# Designing a nanobody against a bacterial DUF3024 protein

The target, a bacterial DUF3024 domain-containing protein: MPPDVRDQVKLVCKVVGNRVTLSECRPYYNDPSSWSEMPIAQFEYSASAKVWSLYAYDRNDKRKSYSKGPLEQLIQEVDKDATGIFWG

The starting binder, a nanobody: QVQLQESGGGLVQPGGSLRLSCAASGSLDGHLIVGWYRQVPGKERELVATILSLGRTSFADSARGRFTISRGNAKNTVYLQMNNLKPEDTAVYYCWSIRLSDGIEQTWGQGTQVTVSS

This is the structural model for those sequences.
């Protein structure tokens, strides 16, 4: 992607219950005052199991189980993006 | 509970610069995202800039090209460098974060006033 297109992306987080969804928001090409929201990653905490789960999204925005484990490891998996599924 | 403390606000002339700091009472290692919002009286808070735990950043259109966001070497402080300030940048600036631990903790700082006036 060209750097100037990438620089127009906002990263937002939405918290619902025990889930945090990290999303990219982009202005619509035809209407820059409107923003699309594309989910990138979701972190979910299971209080009963005391474990974090990391989900990714496929190209159709379907949530896919990606990894479970210690939180710091999951955050690093999103940043490293070894498979290319989070940042392309 | 982690607390966020903003500093660095003040009065500055148009075209000037300010550096805001957001200091956490503990480590930011568990924070997924840290960011800055601003609020003009009578309006909703608006996002200005964010930084993810390992350095990926984003900016609102009004800030892009003029502001930068970074983490300090100790990773307990996040900075907002604001250059080429304009009167429309006048607002209370709030540090904000989401920390992940045995749950999700959303935290706001107390705010710091930035006034851009000739």
């Amino acid at each position: 992607m060209p750097p100037d297109v990438r620089d127009q992306v906002k990263l937002v987080c939405k918290v619902v219950g025990n889930r945090v969804t990290l999303s990219e928001c982009r202005p619509y090409y035809n209407d820059p005052s409107s923003w699309s929201e594309m989910p990138i990653a979701q972190f979910e905490y299971s209080a009963s199991a005391k474990v974090w789960s990391l989900y990714a999204y496929d190209r159709n925005d379907k949530r896919k189980s990606y990894s479970k484990g210690p939180l710091e490891q999951l955050i690093q998996e999103v940043d490293k993006d070894a498979t290319g599924i989070f940042w392309g | 509970q982690v607390q966020l403390q903003e500093s660095g606000g003040g009065l500055v002339q148009p075209g000037g610069s300010l550096r805001l700091s957001c200091a956490a009472s503990g480590s930011l290692d568990g924070h997924l995202i840290v960011g800055w919002y601003r609020q003009v009286p009578g309006k909703e808070r608006e996002l200005v800039a964010t930084i993810l735990s390992l350095g990926r950043t984003s900016f609102a259109d009004s800030a892009r090209g003029r502001f930068t966001i970074s983490r300090g070497n100790a990773k307990n402080t996040v900075y907002l460098q604001m250059n080429n300030l304009k009167p429309e940048d006048t607002a209370v600036y709030y540090c904000w974060s989401i920390r992940l631990s045995d749950g999700i903790e959303q935290t706001w700082g107390q705010g710091t006033q930035v006034t851009v006036s000739s």

The site spans target strands carrying Lys10 to Cys13, Val15, Val20, Leu22, Phe43 and Trp52, helical residues Leu71, Ile75 and Asp79, and loop residues including Gln8, Val9 and Trp87. Numbering runs sequentially along each chain, without an antibody scheme, and mutations are always in the binder. Every structure and outcome here is a computer prediction, untested in the lab.

1. Does leucine in place of both Arg56 and Ser58, in CDR2, reduce predicted affinity? Result: yes, sharply. In the starting design, both residues touch the target's Leu11. Arg56 also lies against Trp87, while Ser58 meets Lys10 and hydrogen-bonds to the Leu11 backbone. Leucine cannot make that side-chain bond, but the variant has no reliable placement, so the cause is uncertain.

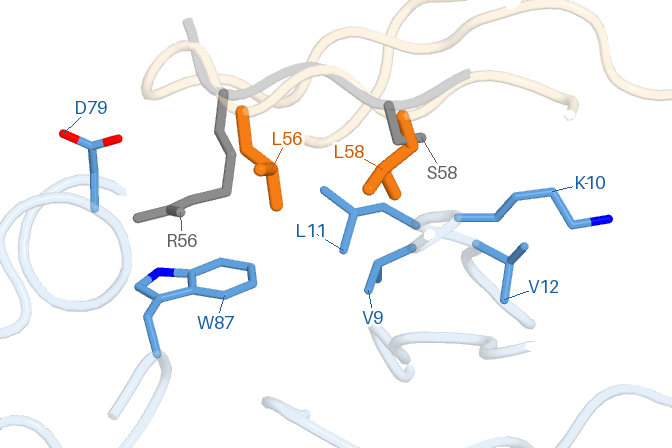
Leucines at 56 and 58, overlaid on the earlier pose near Leu11 and Trp87, with old side chains gray, new ones orange and target residues blue. Here and below, any dashes link polar atoms that lie close in one sampled model; only those that persist from model to model count as bonds in the text.

2. With lysine in place of Leu52 (CDR2) and alanine in place of Ile104 (CDR3), is modelled binding worse than the running best? Result: yes, far worse. Leu52 nestles against the target's Leu11, Leu22 and Trp87, and Ile104 covers Val15, Asn18, Arg19, Val20 and Trp52. The model cannot place the variant with confidence. Either adding charge to the first patch or stripping bulk from the second could be responsible.

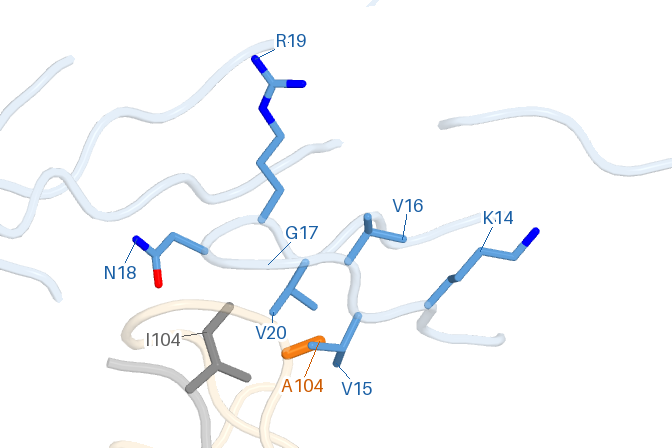
Alanine in place of Ile104, overlaid on the earlier pose near the target's Val15, Asn18 and Val20.

3. Could valine in place of Ile33 (CDR1) and glycine in place of Asp102 (CDR3) give a tighter predicted hold? Result: no, a looser one. Ile33 rests on the target's Cys13, and Asp102 on Tyr45. Both replacements are smaller, and glycine may also make the loop floppier, though no dependable pose emerges to test either idea.

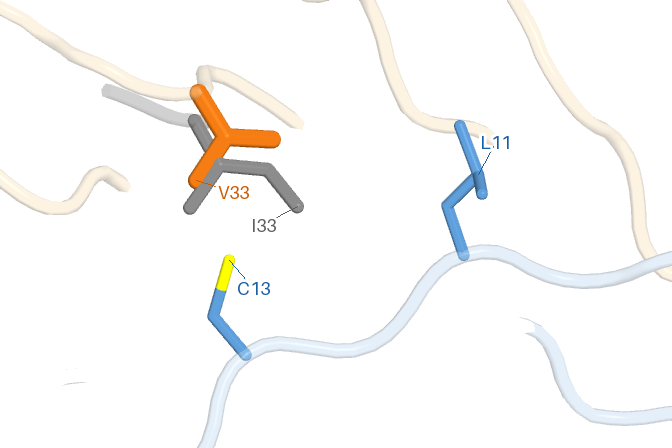
Valine in place of Ile33, with the target's Leu11 and Cys13.

4. Up, down or flat: where does computed binding go with valine in place of Ile98 and phenylalanine in place of Ser101, both in CDR3? Result: flat. Val98 touches the target's Cys13 and Val15, where isoleucine touches Val15 and Val20. Position 101 keeps its hydrogen bond to the target's Trp52, which makes sense because it uses the binder's backbone. The binder's Ser53 gains a bond to Asp79, without net benefit. The starting design remains the running best.

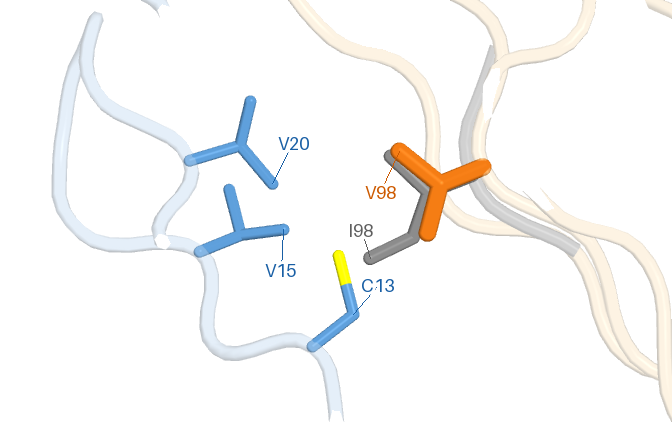
Valine in place of Ile98, with the target's Cys13, Val15 and Val20.

5. What is the expected effect of glutamine in place of Phe59 (CDR2) and valine in place of Gly103 (CDR3)? Result: expected to diminish binding. Phe59 grazes the target's Val9 and Lys10, and glutamine grazes only Val9. Gly103 brushes Tyr45 and Trp52, while valine finds no lasting partner. The binder's Leu32 trades Val20 for Ile75, and Arg56 loses Leu11, suggesting that changes at the rim can disturb contacts elsewhere.

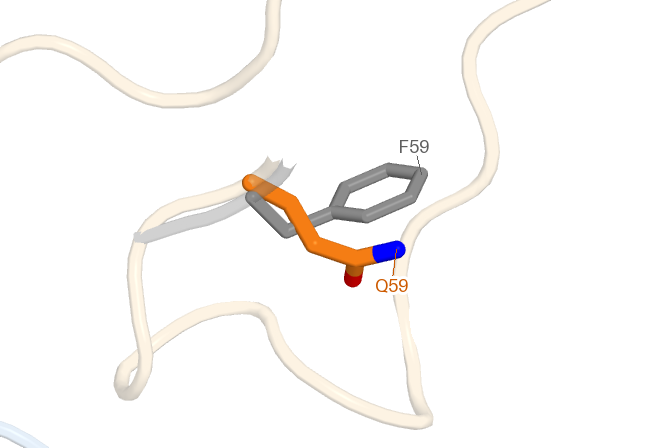
Glutamine in place of Phe59, with the old binder overlaid on the new pose and no target residue near enough to draw.

6. Do phenylalanine in place of Arg56 (CDR2) and glutamine in place of Leu100 (CDR3) reduce predicted affinity? Result: yes, greatly. Leu100 sits among the target's Val20, Phe43, Trp52 and Leu71, an oily cluster with little to offer a polar amide. That is a plausible cause, but the arginine against Leu11 and Trp87 also goes, and the variant's position is unresolved.

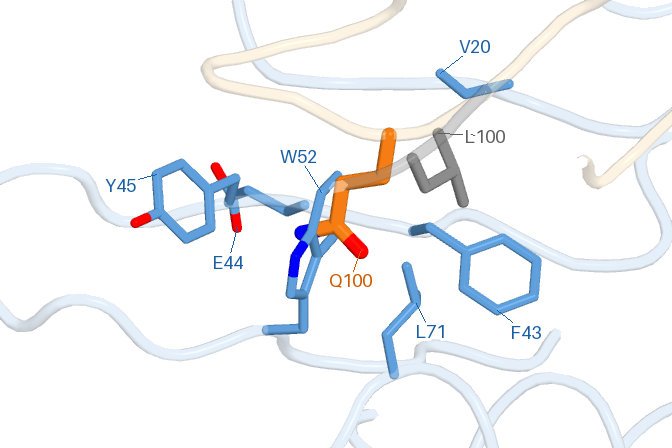
Glutamine in place of Leu100, overlaid on the earlier pose near the target's Val20, Phe43, Trp52 and Leu71.

7. Is a CDR3 with phenylalanine in place of Trp96 and glutamine in place of Ile104 predicted to bind worse than the running best? Result: yes, much worse, with no trustworthy pose. Trp96 only skims the target's Cys13, whereas Ile104 has a broad footprint including Val15, Val20 and Trp52. Losing that hydrophobic cover seems the likelier problem, although Trp96 may also support the loop.

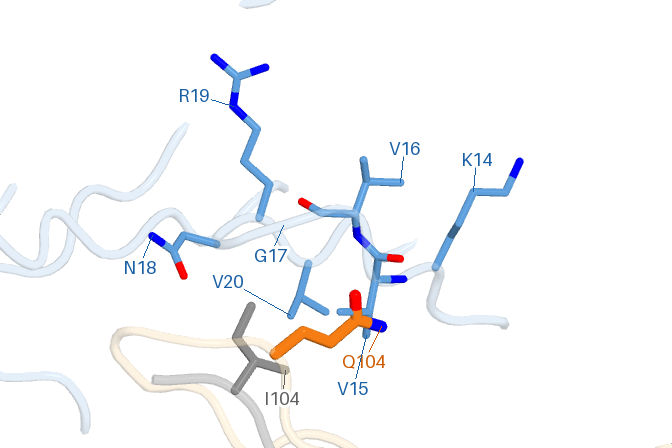
Glutamine in place of Ile104, overlaid on the earlier pose near the target's Val15, Asn18 and Val20.

8. Could aspartate in place of Thr50 and glutamine in place of Thr57, both in CDR2, give a tighter predicted hold? Result: yes, a tighter hold. Both threonines lightly touch the target's Leu11. Asp50 makes fuller contact with it, while Gln57 stays peripheral. An acid is an odd partner for leucine, and these contacts do not really explain the gain. Both mutations join the running best.

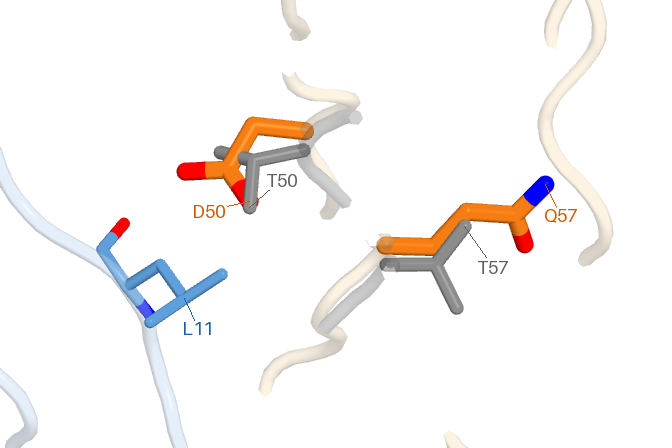
Aspartate in place of Thr50 and glutamine in place of Thr57, with the target's Leu11.

9. Up, down or flat: how does modelled binding respond to histidine in place of Leu52 and lysine in place of Ser58, both in CDR2? Result: down, a long way. Histidine is more polar than the leucine that meets the target's Leu11, Leu22 and Trp87. Lysine puts a long, positive side chain where serine lies beside the target's own Lys10. Either could hurt, and the model settles on no clear arrangement.

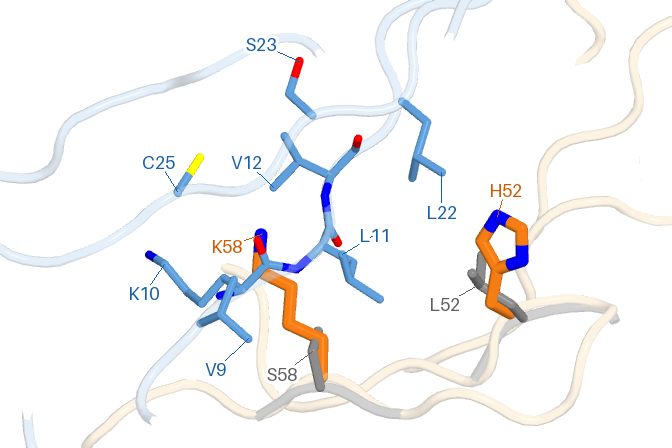
Histidine in place of Leu52 and lysine in place of Ser58, overlaid on the earlier pose near the target's Lys10, Leu11 and Leu22.

10. What should we expect from arginine in place of Leu54 and glycine in place of Ser58, both in CDR2? Result: expected to enhance binding. Leu54 leans on the target's Ile75, Gln76 and Asp79, while arginine concentrates on Asp79 and forms a salt bridge. Gly58 gives up serine's hydrogen bond and only brushes Val9 and Leu11. However, the binder's Phe59 gains backbone-to-backbone bonds with Val9 and Lys10, and framework Arg64 bonds to the Gln8 backbone. Glycine may let the chains draw closer, though the credit is shared. Both mutations carry forward.

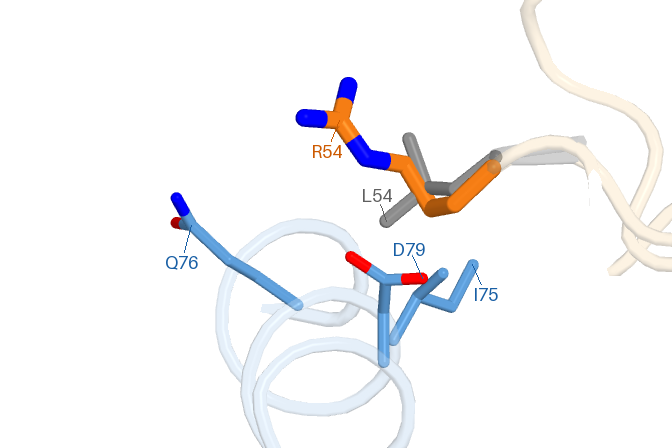
Arginine in place of Leu54, with the target's Ile75, Gln76 and Asp79.

11. Do histidine in place of Leu100 and arginine in place of Gly103, both in CDR3, reduce predicted affinity? Result: yes, steeply. A polar ring replaces the leucine amid the target's Val20, Phe43, Trp52 and Leu71, and a large charged residue replaces the glycine skirting Tyr45 and Trp52. With no reliable pose, poor hydrophobic fit and a distorted loop both remain possible.

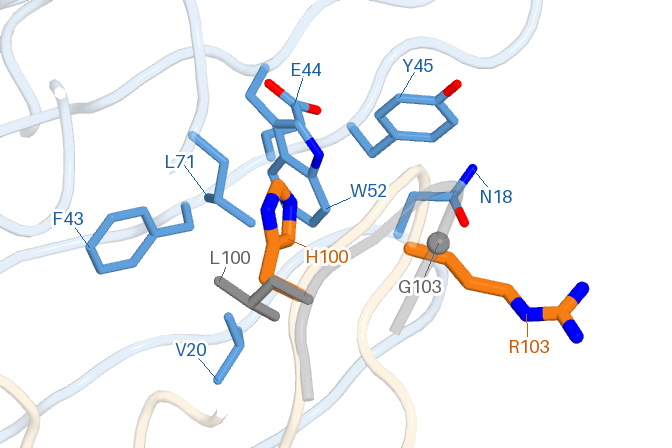
Histidine in place of Leu100 and arginine in place of Gly103, overlaid on the earlier pose near the target's Phe43, Tyr45 and Trp52.

12. With leucine in place of both Gln57 (CDR2) and Gly103 (CDR3), is computed binding worse than the running best? Result: yes, by a wide margin. Neither leucine keeps its predecessor's faint contacts, Gln57's with the target's Val9 and Leu11 or Gly103's with Tyr45 and Trp52. The binder shifts: its Ile33 gains Leu11, but Leu32 loses Val20, Leu52 loses Trp87 and Arg54 loses Asp79. Position 103 may need glycine's small size or backbone freedom.

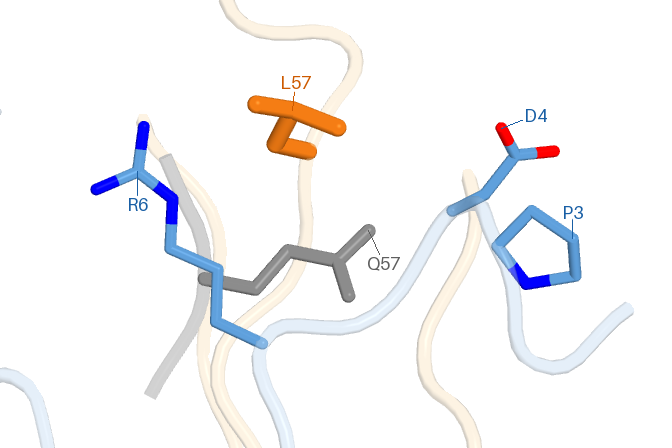
Leucine in place of Gln57, with the old binder overlaid on the new pose and the target's Pro3, Asp4 and Arg6.

13. Could tryptophan in place of Leu32 (CDR1) and phenylalanine in place of Gly58 (CDR2) tighten the predicted hold? Result: no, it is far looser. Locally both look productive: Trp32 adds the target's Leu22 to leucine's Val20 and Phe43, and Phe58 presses against Leu11 and Trp87. The binder's Arg54 also gains Gln76. Yet framework Leu47 loses Lys10, and Asp50 and Leu52 both lose Leu11. The added bulk may prop the binder away from that strand.

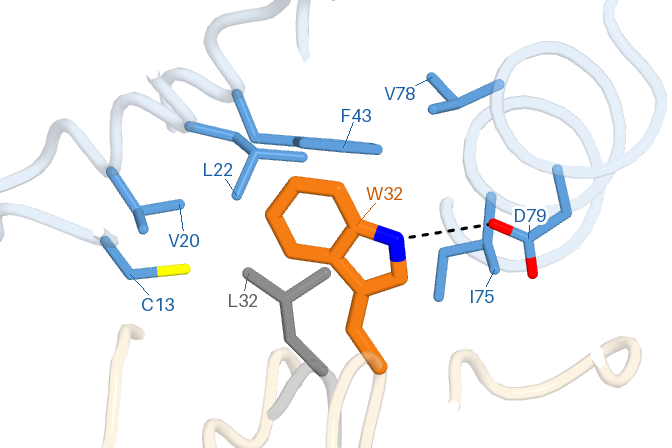
Tryptophan in place of Leu32, with the target's Val20, Leu22 and Phe43.

14. Up, down or flat: what is predicted for binding with phenylalanine in place of Asp50 (CDR2) and tryptophan in place of Gly103 (CDR3)? Result: steeply down. Asp50 fits against the target's Leu11, and Gly103 passes close to Tyr45 and Trp52. Large rings may not fit where such small residues sit, but the variant's placement is too uncertain to show it.

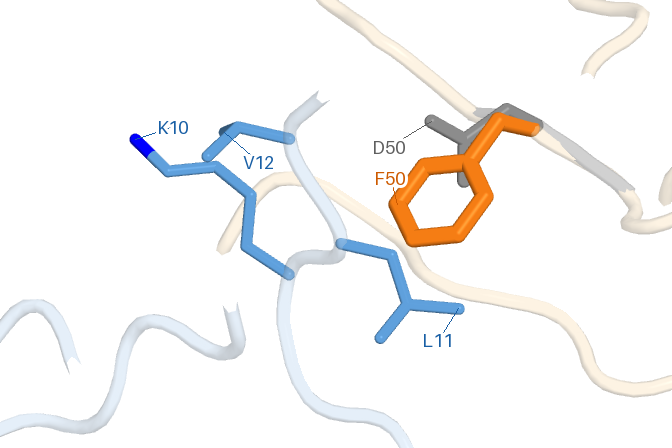
Phenylalanine in place of Asp50, overlaid on the earlier pose near the target's Lys10, Leu11 and Val12.

15. What is the expected effect of glutamate in place of Asp50 and lysine in place of Phe59, both in CDR2? Result: expected to diminish binding. Glu50 still touches the target's Leu11 and adds a hydrogen bond to its backbone. Lys59 keeps the backbone bond to Val9 but drops the one to Lys10, along with phenylalanine's contact with Gln8. Elsewhere, the binder's Asp61 gains Gln8 and Asp102 gains Tyr45, while Arg64 loses its Gln8 bond, Trp96 loses Cys13 and Ile98 loses Val15. The losses apparently outweigh the gains.

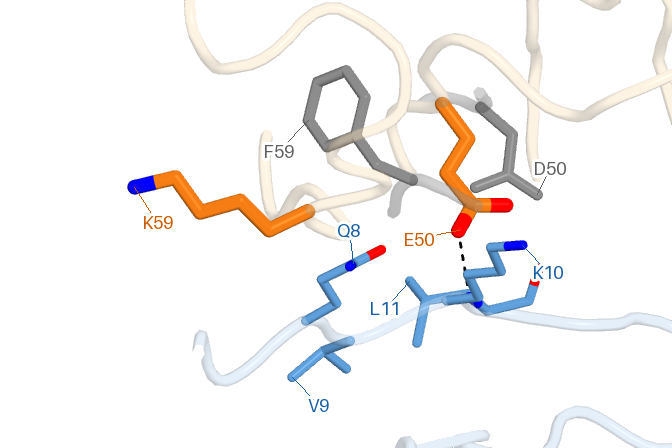
Glutamate in place of Asp50 and lysine in place of Phe59, with the target's Gln8 to Leu11.

16. Do serine in place of Leu52 and histidine in place of Arg56, both in CDR2, reduce modelled affinity? Result: yes, severely, and no convincing pose remains. Both original residues touch the target's Leu11 and Trp87, and Leu52 also reaches Leu22. Shorter side chains probably leave this hydrophobic patch poorly covered.

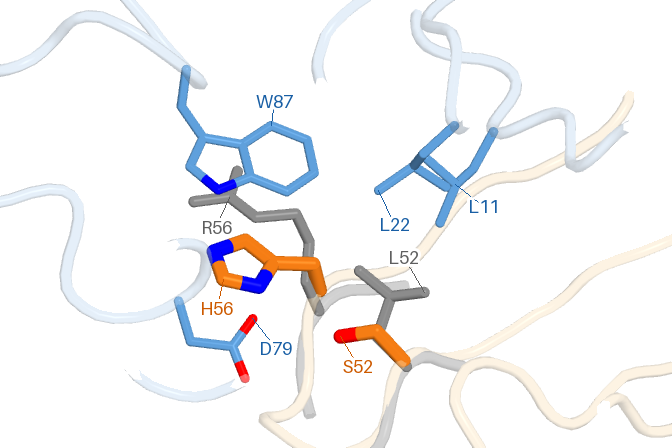
Serine in place of Leu52 and histidine in place of Arg56, with the target's Leu11, Leu22, Asp79 and Trp87.

17. With asparagine in place of Ile33 (CDR1) and glycine in place of Asp102 (CDR3), is predicted binding worse than the running best? Result: yes, far worse. Position 33 still meets the target's Cys13, position 102 still skims Tyr45, and the binder's Ile98 loses Val15. So little change hardly explains the drop. Asparagine may suit cysteine poorly, but trial 3 shares Gly102, so the glycine remains a suspect too.

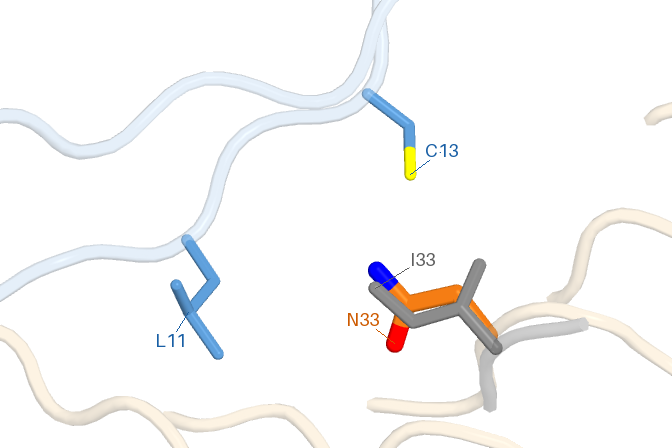
Asparagine in place of Ile33, with the target's Leu11 and Cys13.

18. Could phenylalanine in place of Leu32 (CDR1) and valine in place of Ser53 (CDR2) give a tighter predicted hold? Result: yes, a tighter hold. Phe32 keeps the target's Phe43 and exchanges Val20 for Cys13 and Ile75. Val53 settles against Ile75, which serine only grazes, and the binder's Arg56 gains a salt bridge to Asp79. Together, the two mutations plausibly give Ile75 better hydrophobic cover. Both are kept.

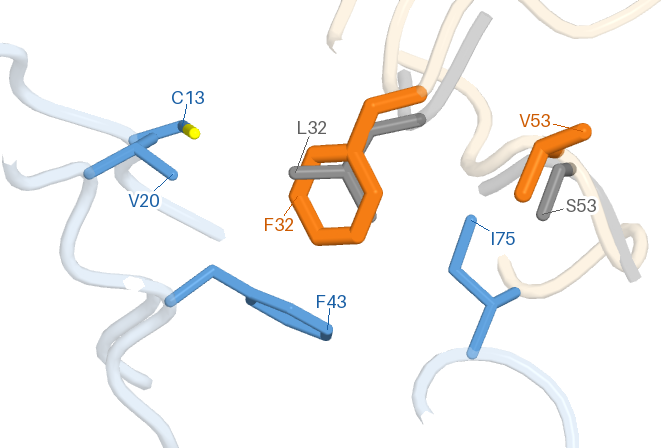
Phenylalanine in place of Leu32 and valine in place of Ser53, with the target's Cys13, Val20, Phe43 and Ile75.

The design from trial 18 is the overall best. It carries Phe32, Asp50, Val53, Arg54, Gln57 and Gly58, has a confidently modelled interface, and is predicted to bind far better than the start.

Its sequence: QVQLQESGGGLVQPGGSLRLSCAASGSLDGHFIVGWYRQVPGKERELVADILVRGRQGFADSARGRFTISRGNAKNTVYLQMNNLKPEDTAVYYCWSIRLSDGIEQTWGQGTQVTVSS

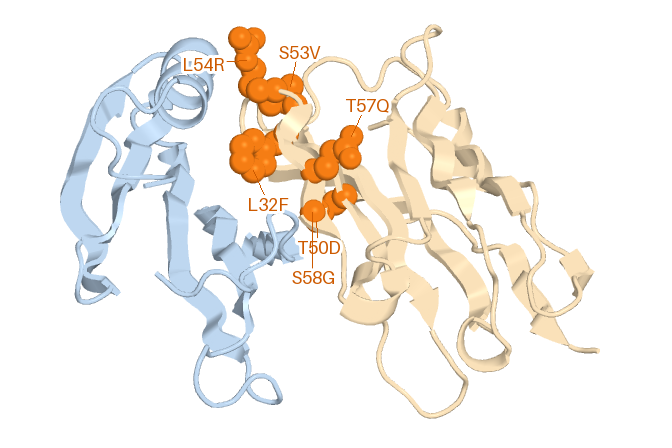
The whole final complex, with the target pale blue, the binder pale orange and side chains that differ from the start as orange spheres.

So what does this target want? Since mutations come in pairs, each single-position preference is an inference. The predictions favor hydrophobic side chains across the core: the binder's Leu100 and Ile104 around the target's Val20 and Trp52, Leu52 against Leu11, Leu22 and Trp87, Ile33 on Cys13, and Phe32 and Val53 on Ile75. They also favor arginines at binder positions 54 and 56, facing the target's Asp79.

Along the target's Gln8 to Leu11 stretch, they favor a compact CDR2, with Asp50, Gly58 and a Phe59 whose backbone bonds to Val9. Binder positions 98 and 101 appear more forgiving. The predictions argue against polar or shrunken replacements at 52, 100 and 104, bulk at 50 and 58, and replacing Gly103. They also warn against judging a mutation by its own new contacts, since the rest of the interface may lose more.